The target was the Immunity protein 30 domain-containing protein.

Target sequence: MLTKDDMLVALHDAITEDQEFELADEIVDAMEASPQPFDLVAPILELIANHPEVDFGSPGELVHFVEKFYHQGYEDLLLESVLKSPTVHNIWMLHRCYNDNDPNLVRQIQTLVGELKKDKTLDSQVRSMIEDLTW

Starting minibinder sequence: NSSPNEKLLIIIKLSEEEYEKLLKIFGGEEKIIDGLKVVLQEDKGVYLLKVYAIGEEEDMEKAFEKAEKVVEKVKEAIENGKLVEN

Predicted complex (target, then binder):
């Protein structure tokens, strides 16, 4: 059984030189079989946020994995990750949560999006995406 | 760190100056304001204000409204140099 650290190393190694993400099915299976799979959510969100240039898929293995924890704490971690380090990919993840139409989460997302719109240092691609989406 | 009985209501980013002022005003990284837990956090040069409901909240809309008022009080405290009792 792979340790949490071994799995996190494998995730970093799955980023290719061409800025794509290629994760072996065996690693996905190990993540899902982990004794405490939720403990991987925050590091995965950090990986996504720290590599804005990488194509993690549409949605890809990582997004599928973390979204299993929706209403179990994933959304709170996502809000924090987006506020700290907004990227095209994590804005798209946030919008997937928005589309579920949970009124409490929608309220939190709209507040966060409002804060991002005020940030003059926001990356232009992220700003364009926020402005093009419905919130 | 939040506890298992705490629910995040609001998270906002602070400037470093705002964070430092609130540390002095709170006398620490946490303060209970109007029954909500307010937490100050620094993480790799990012400064955060987090507002949590404590325990079970049966009316989440009211909890969010109360949290918004708490944030307003905190912002006023930054300008006044102290937390004003209402």
């Amino acid at each position: 059984m792979l340790t949490k650290d071994d799995m996190l190393v494998a995730l970093h190694d799955a980023i290719t030189e061409d800025q794509e993400f290629e994760l072996a099915d065996e690693i996905v299976d190990a993540m899902e079989a982990s004794p405490q799979p939720f403990d991987l959510v925050a590091p995965i969100l950090e990986l996504i946020a720290n590599h804005p240039e990488v194509d993690f898929g549409s949605p890809g293995e990582l997004v599928h994995f973390v979204e299993k924890f929706y209403h179990q704490g994933y959304e709170d971690l996502l809000l924090e990750s987006v506020l700290k380090s907004p990227t095209v990919h994590n804005i798209w993840m946030l919008h997937r949560c928005y589309n579920d139409n949970d009124p409490n989460l929608v309220r939190q997302i709209q507040t966060l999006v409002g804060e991002l719109k005020k940030d003059k240092t926001l990356d232009s691609q992220v700003r364009s995406m926020i402005e093009d989406l419905t919130w | 760190n939040s506890s298992p009985n705490e629910k995040l209501l609001i998270i906002i980013k602070l400037s470093e100056e705002e964070y430092e002022k609130l540390l002095k005003i709170f006398g620490g990284e946490e303060k209970i304001i109007d029954g909500l837990k307010v937490v100050l956090q620094e993480d790799k040069g990012v400064y955060l204000l987090k507002v949590y409901a404590i325990g079970e909240e049966e009316d989440m809309e009211k909890a969010f409204e109360k949290a918004e008022k708490v944030v307003e009080k905190v912002k006023e405290a930054i300008e006044n140099g102290k937390l004003v009792e209402n």

All structures and binding outcomes here were predicted by computation, and none was measured.

The first variant was L8→Q + K44→V + M60→I. On the binder's first strand, L8 lay against target D76 and made a backbone hydrogen bond to target Q108. The binder's loop residue K44 formed a salt bridge with target E46, and M60, on its second helix, grazed target N104. Predicted binding improved on the starting design, and this variant became the incumbent, the design to beat.

Q8 kept the leucine's contacts and added a side-chain hydrogen bond to target Q108 and a backbone one to target N104. I60 settled against N104, while V44 had no lasting partner. Binder I11 gained target L79 and binder E61 paired with target R107, although binder K7 lost its salt bridge to target D76. An amide plausibly suited this polar patch better than leucine, but no swap could be credited alone.

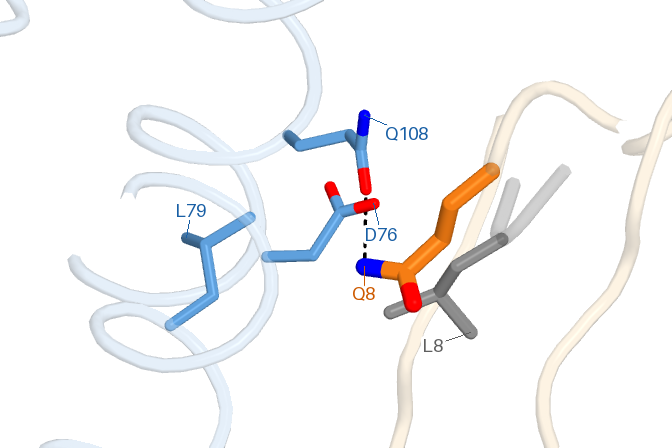
L8→Q beside target D76, L79 and Q108, with the old side chain gray, the new one orange and target residues blue. Each close-up shows one of several predicted models, with close polar atoms joined by dashes; the text follows the consensus of the predictions, so the two can differ.

I12→P changed a first-strand residue that only brushed target L83. Contact with the target was predicted to weaken greatly, and the incumbent stayed. No reliable binding arrangement emerged. Proline lacks a backbone NH and restricts the chain's angles, so it probably distorted the strand carrying binder Q8 and I11.

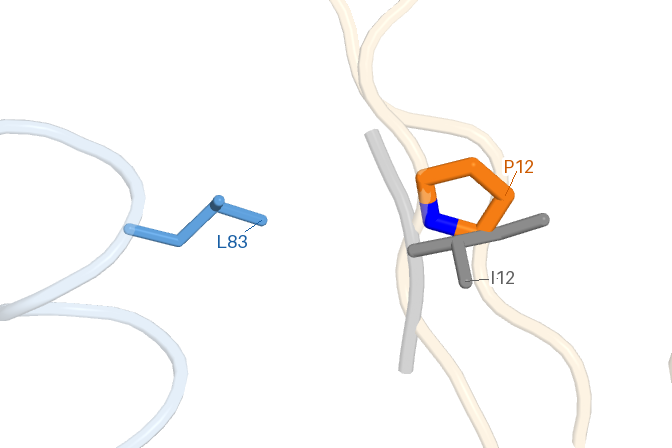
I12→P beside target L83.

In V46→L + I60→V, binder V46 on the fourth strand had rested on target K84, and binder I60 on target N104. The pair appeared inconsequential for predicted binding and was not kept. L46 still met K84, and V60 touched target P103 as well as N104, suggesting that both sites tolerated modest changes in aliphatic size. Binder D43 lost its salt bridge to K84 but also moved away from the like-charged target E80, effects that may have offset each other.

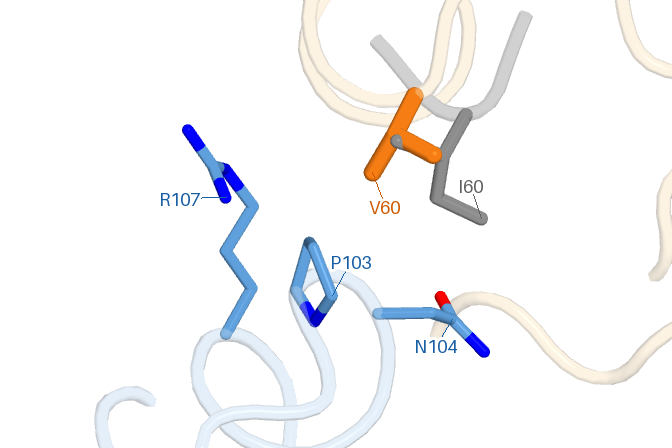
I60→V with target P103, N104 and R107.

I11→A + I12→V shortened neighboring first-strand residues. I11 had nestled against target L79, E80 and L83, whereas I12 had little contact even with L83. The variant was predicted to lose much of its affinity and was dropped. It could not be placed reliably on the target. The likelier cause was I11→A, since a methyl group could hardly cover the target leucines as isoleucine had.

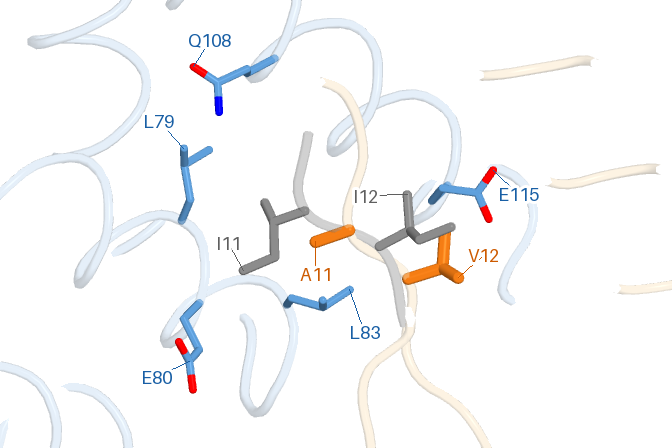
I11→A + I12→V with target L79, E80, L83, Q108 and E115.

K13→I replaced a first-strand lysine at the fringe of target L83. The computed result was a large loss relative to the incumbent, which remained. The variant had no well-defined bound position. Isoleucine usually suits both strands and leucine neighbors, and the lysine's faint contact did not explain the result.

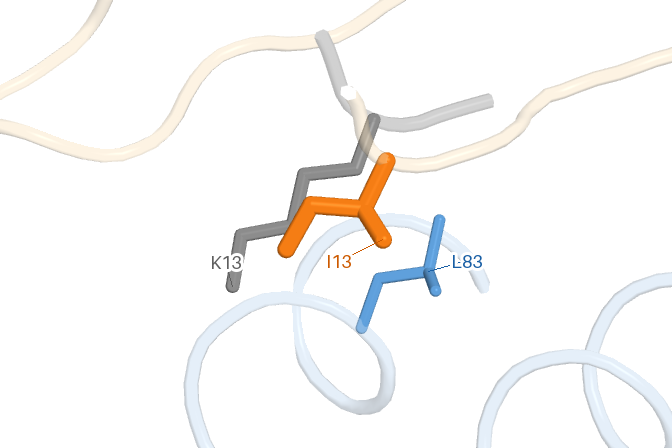
K13→I next to target L83.

Q8→F + F64→M involved Q8, which lay on target D76 and hydrogen-bonded to target N104 and Q108, and the second-helix residue F64, which leaned on target N104 and R107. With these swaps, contact was expected to weaken, and neither was retained. F8 touched target D76 and L79, but its only hydrogen bond was through the backbone to Q108. M64 lay against target R107 and Q108, and binder I11 slipped off L79. The ring may have been a poor trade for glutamine's hydrogen bonding, though M64 could also have contributed.

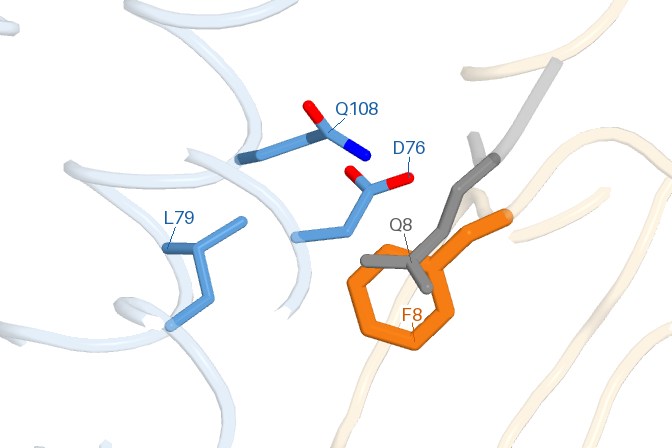
Q8→F among target D76, L79 and Q108.

Q41→K altered a third-strand residue that hydrogen-bonded to target E80. It appeared neutral for modelled binding, so Q41 stayed. K41 lay along E80 and formed a salt bridge with it. Binder K50 already paired with that glutamate, so another positive charge may have offered little over the hydrogen bond it replaced.

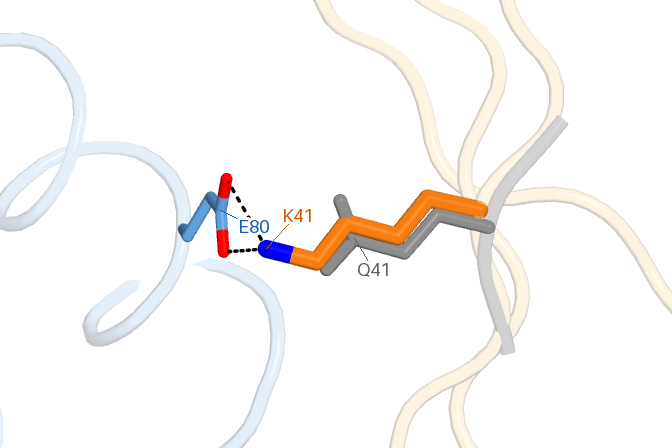
Q41→K facing target E80.

In I10→N + L48→Y, binder I10 had skimmed target Q108, and L48 on the fourth strand had rested against target E80. The variant was predicted to lose affinity and was set aside. Each new residue kept roughly the old contact, but binder Q8 lost its backbone hydrogen bonds to target N104 and Q108, and binder K7 left N104. Either the bulky tyrosine or asparagine, a poor strand former, might have shifted the first strand.

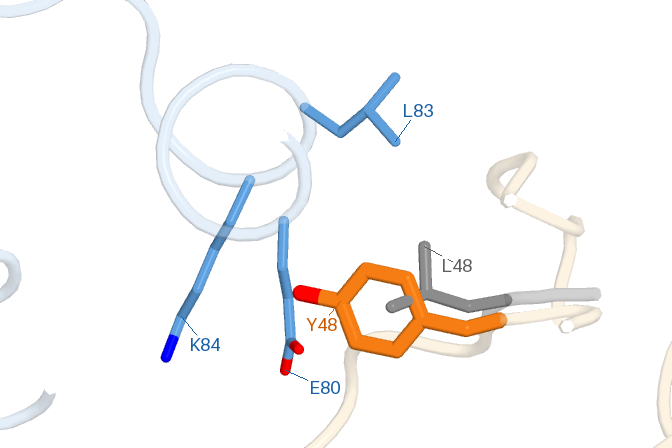
L48→Y with target E80, L83 and K84.

L9→S + D43→G + K50→Y spanned the binder's sheet. L9 lightly touched target N104 and Q108, D43 formed a salt bridge with target K84 while sitting near target E80, and K50 paired with E80. Computed binding fell far below the incumbent's, and the swaps were discarded. No convincing complex was found. Removing the charge pairs could have been responsible, as could loosening the sheet with serine and glycine.

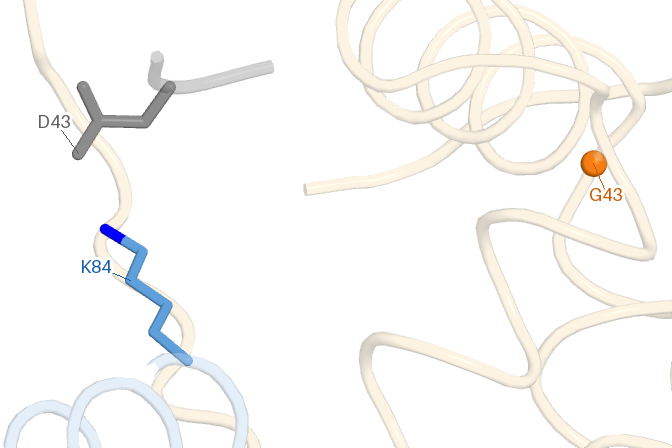
D43→G near target K84, with the variant superimposed on the earlier design's bound position.

L9→N + I11→N + L48→N put asparagine in place of L9, at the margin of target N104 and Q108, of I11, on target L79, E80 and L83, and of L48, on E80. Contact was predicted to weaken sharply, leaving the incumbent in place. The model settled on no dependable arrangement. Short polar side chains were probably poor cover for the target's leucines and may also have destabilized the sheet.

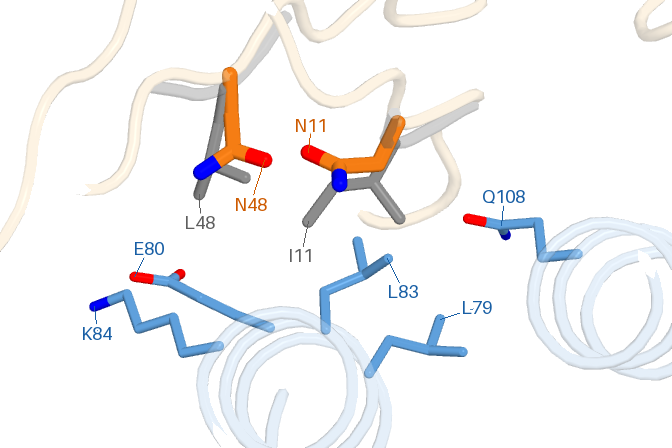
I11→N + L48→N with target L79, E80, L83, K84 and Q108, overlaid on the earlier design's bound position.

Q8→K + L9→I + F64→V changed the binder residues around target N104, where Q8 hydrogen-bonded, L9 made glancing contact and F64 rested. Q8 and L9 also reached target Q108, Q8 met target D76, and F64 met target R107. The combination appeared highly detrimental to predicted binding and was rejected. Its placement on the target was uncertain. Lysine might have paired with D76, but it cannot both donate and accept hydrogen bonds as glutamine does, which was one possible cause among the swaps.

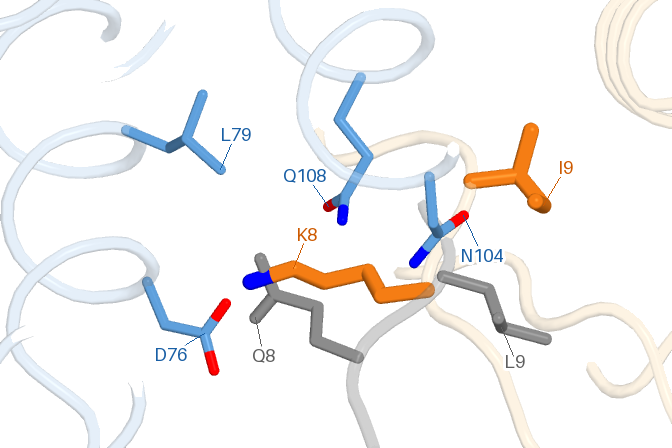
Q8→K + L9→I with target D76, L79, N104 and Q108.

L9→F + I11→V + L48→M kept each site hydrophobic. L9 had grazed target N104 and Q108, I11 had covered target L79, E80 and L83, and L48 had met E80. The variant was predicted to lose a great deal of affinity and was not adopted. No trustworthy bound structure resulted, suggesting that shape mattered as well as hydrophobicity at one or more of these sites.

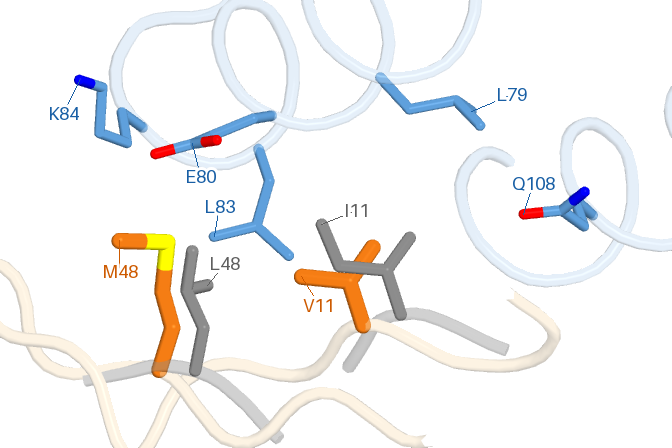
I11→V + L48→M with target L79, E80, L83, K84 and Q108.

L48→M was then tried alone, at the leucine that lay on target E80. The computed result was a gain, and this variant became the incumbent. M48 kept E80 and reached target L83, against which binder K13 now also rested. Methionine's flexible, unbranched chain probably reached this hydrophobic spot more easily than leucine or tyrosine had. The preceding loss therefore pointed toward L9→F, I11→V or the combination.

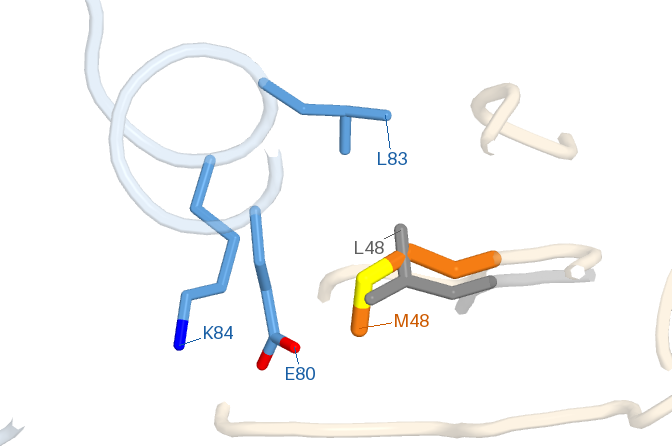
L48→M beside target E80, L83 and K84.

A63→V + F64→A lay on the binder's second helix, where A63 had no persistent target contact and F64 leaned on target R107. Contact was expected to strengthen, and both swaps entered the incumbent. V63 stayed clear of the target, and A64 still touched R107. Binder L9 gained a backbone hydrogen bond to R107, while binder E61 lost its salt bridge there. Removing the ring may have let R107 approach the strand, with valine adjusting the binder's own packing. The swaps were not separated, and the earlier M64 and V64 had both come with a change at Q8, so they offered no clean test of size.

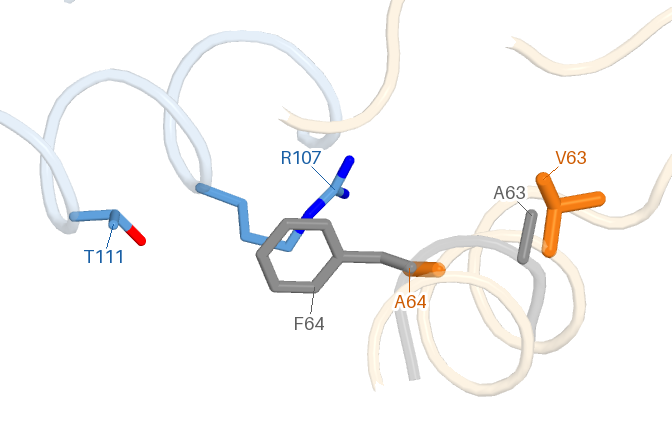
A63→V + F64→A near target R107 and T111.

In Q8→L + I10→A + D43→S, Q8 had hydrogen-bonded to target N104 and Q108, I10 had brushed Q108, and D43 had paired with target K84. The set appeared strongly detrimental to modelled binding and was not carried forward. L8 kept the backbone hydrogen bonds but lacked the side-chain one, A10 remained marginal, and S43 offered K84 a hydrogen bond in place of a salt bridge. Binder I11 also lost target L79. Several small losses may have added up.

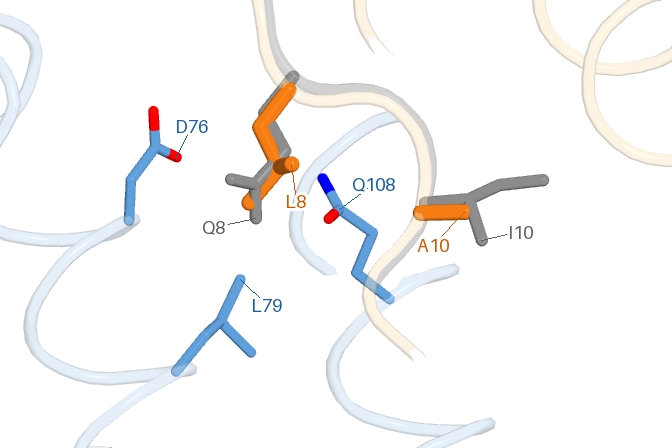
Q8→L + I10→A with target D76, L79 and Q108.

Q8→F + V44→E + M48→L replaced Q8, with its hydrogen bonds to target N104 and Q108, V44, just within reach of target K84, and M48, on target E80 and L83. Predicted affinity dropped steeply, and the incumbent held. No clear binding mode remained. The variant undid the favorable methionine and removed the glutamine's amide, which probably outweighed anything E44 could offer K84.

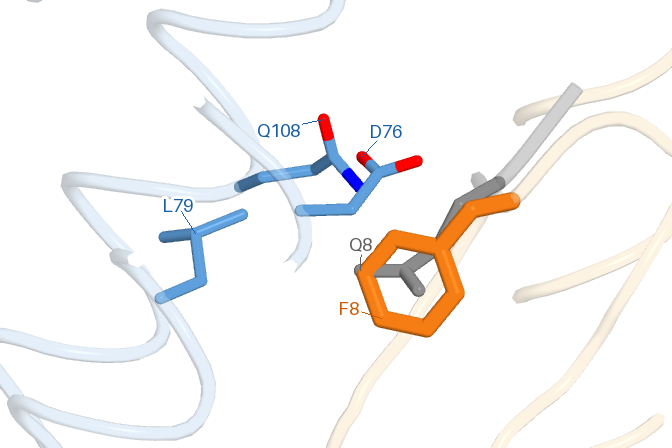
Q8→F with target D76, L79 and Q108.

Q8→I + A67→S paired a change at the glutamine bonded to target N104 and Q108 with one at a second-helix alanine that had no regular target contact. The computed result was a large loss, and neither swap was kept. I8 still lay on target D76 but retained only the backbone hydrogen bond to Q108, and binder I11 again lost target L79. S67 stayed off the target, making position 8 the likelier cause, although serine could have weakened the helix.

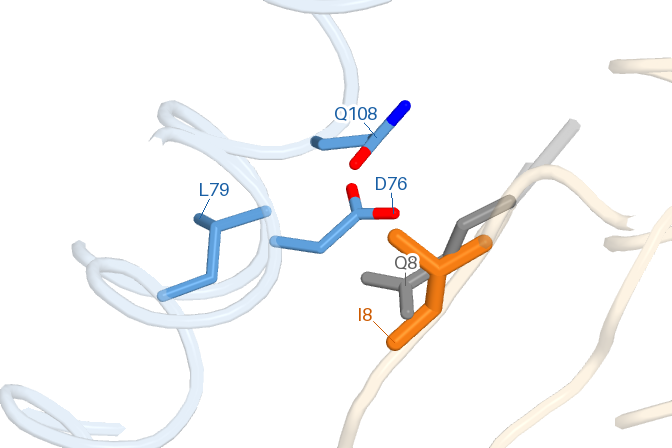
Q8→I among target D76, L79 and Q108.

The best design overall carried L8→Q + K44→V + L48→M + I60's introduction by M60→I, together with A63→V + F64→A. It was predicted to bind far better than the start, with a confidently modelled interface.

Final sequence: NSSPNEKQLIIIKLSEEEYEKLLKIFGGEEKIIDGLKVVLQEDVGVYMLKVYAIGEEEDIEKVAEKAEKVVEKVKEAIENGKLVEN

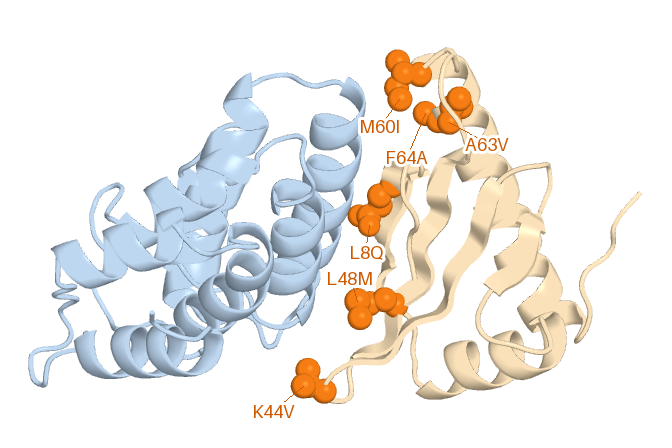
The final complex, with the target pale blue, the binder pale orange and side chains that differ from the start as orange spheres.

The predictions favored an intact first strand laid against the target's helices, with glutamine at binder position 8 hydrogen-bonding to target N104 and Q108. They favored isoleucine at 11 and methionine at 48 to cover the patch formed by target L79, E80 and L83. Around it, binder Q41 and K50 supplied polar and positive partners for target E80, while binder D43 and V46 met target K84. On the second helix, the preference was for an aliphatic residue at 60 against target N104, and for alanine at 64, together with valine at 63, by target R107.

The clearest swaps to avoid were proline at binder position 12 and isoleucine at 13. Every variant that replaced binder Q8, L9, I10, I11 or D43 also had weaker predicted binding, though always alongside other swaps. Even residues with little target contact could therefore matter, perhaps because they held the strand in the shape this target favored.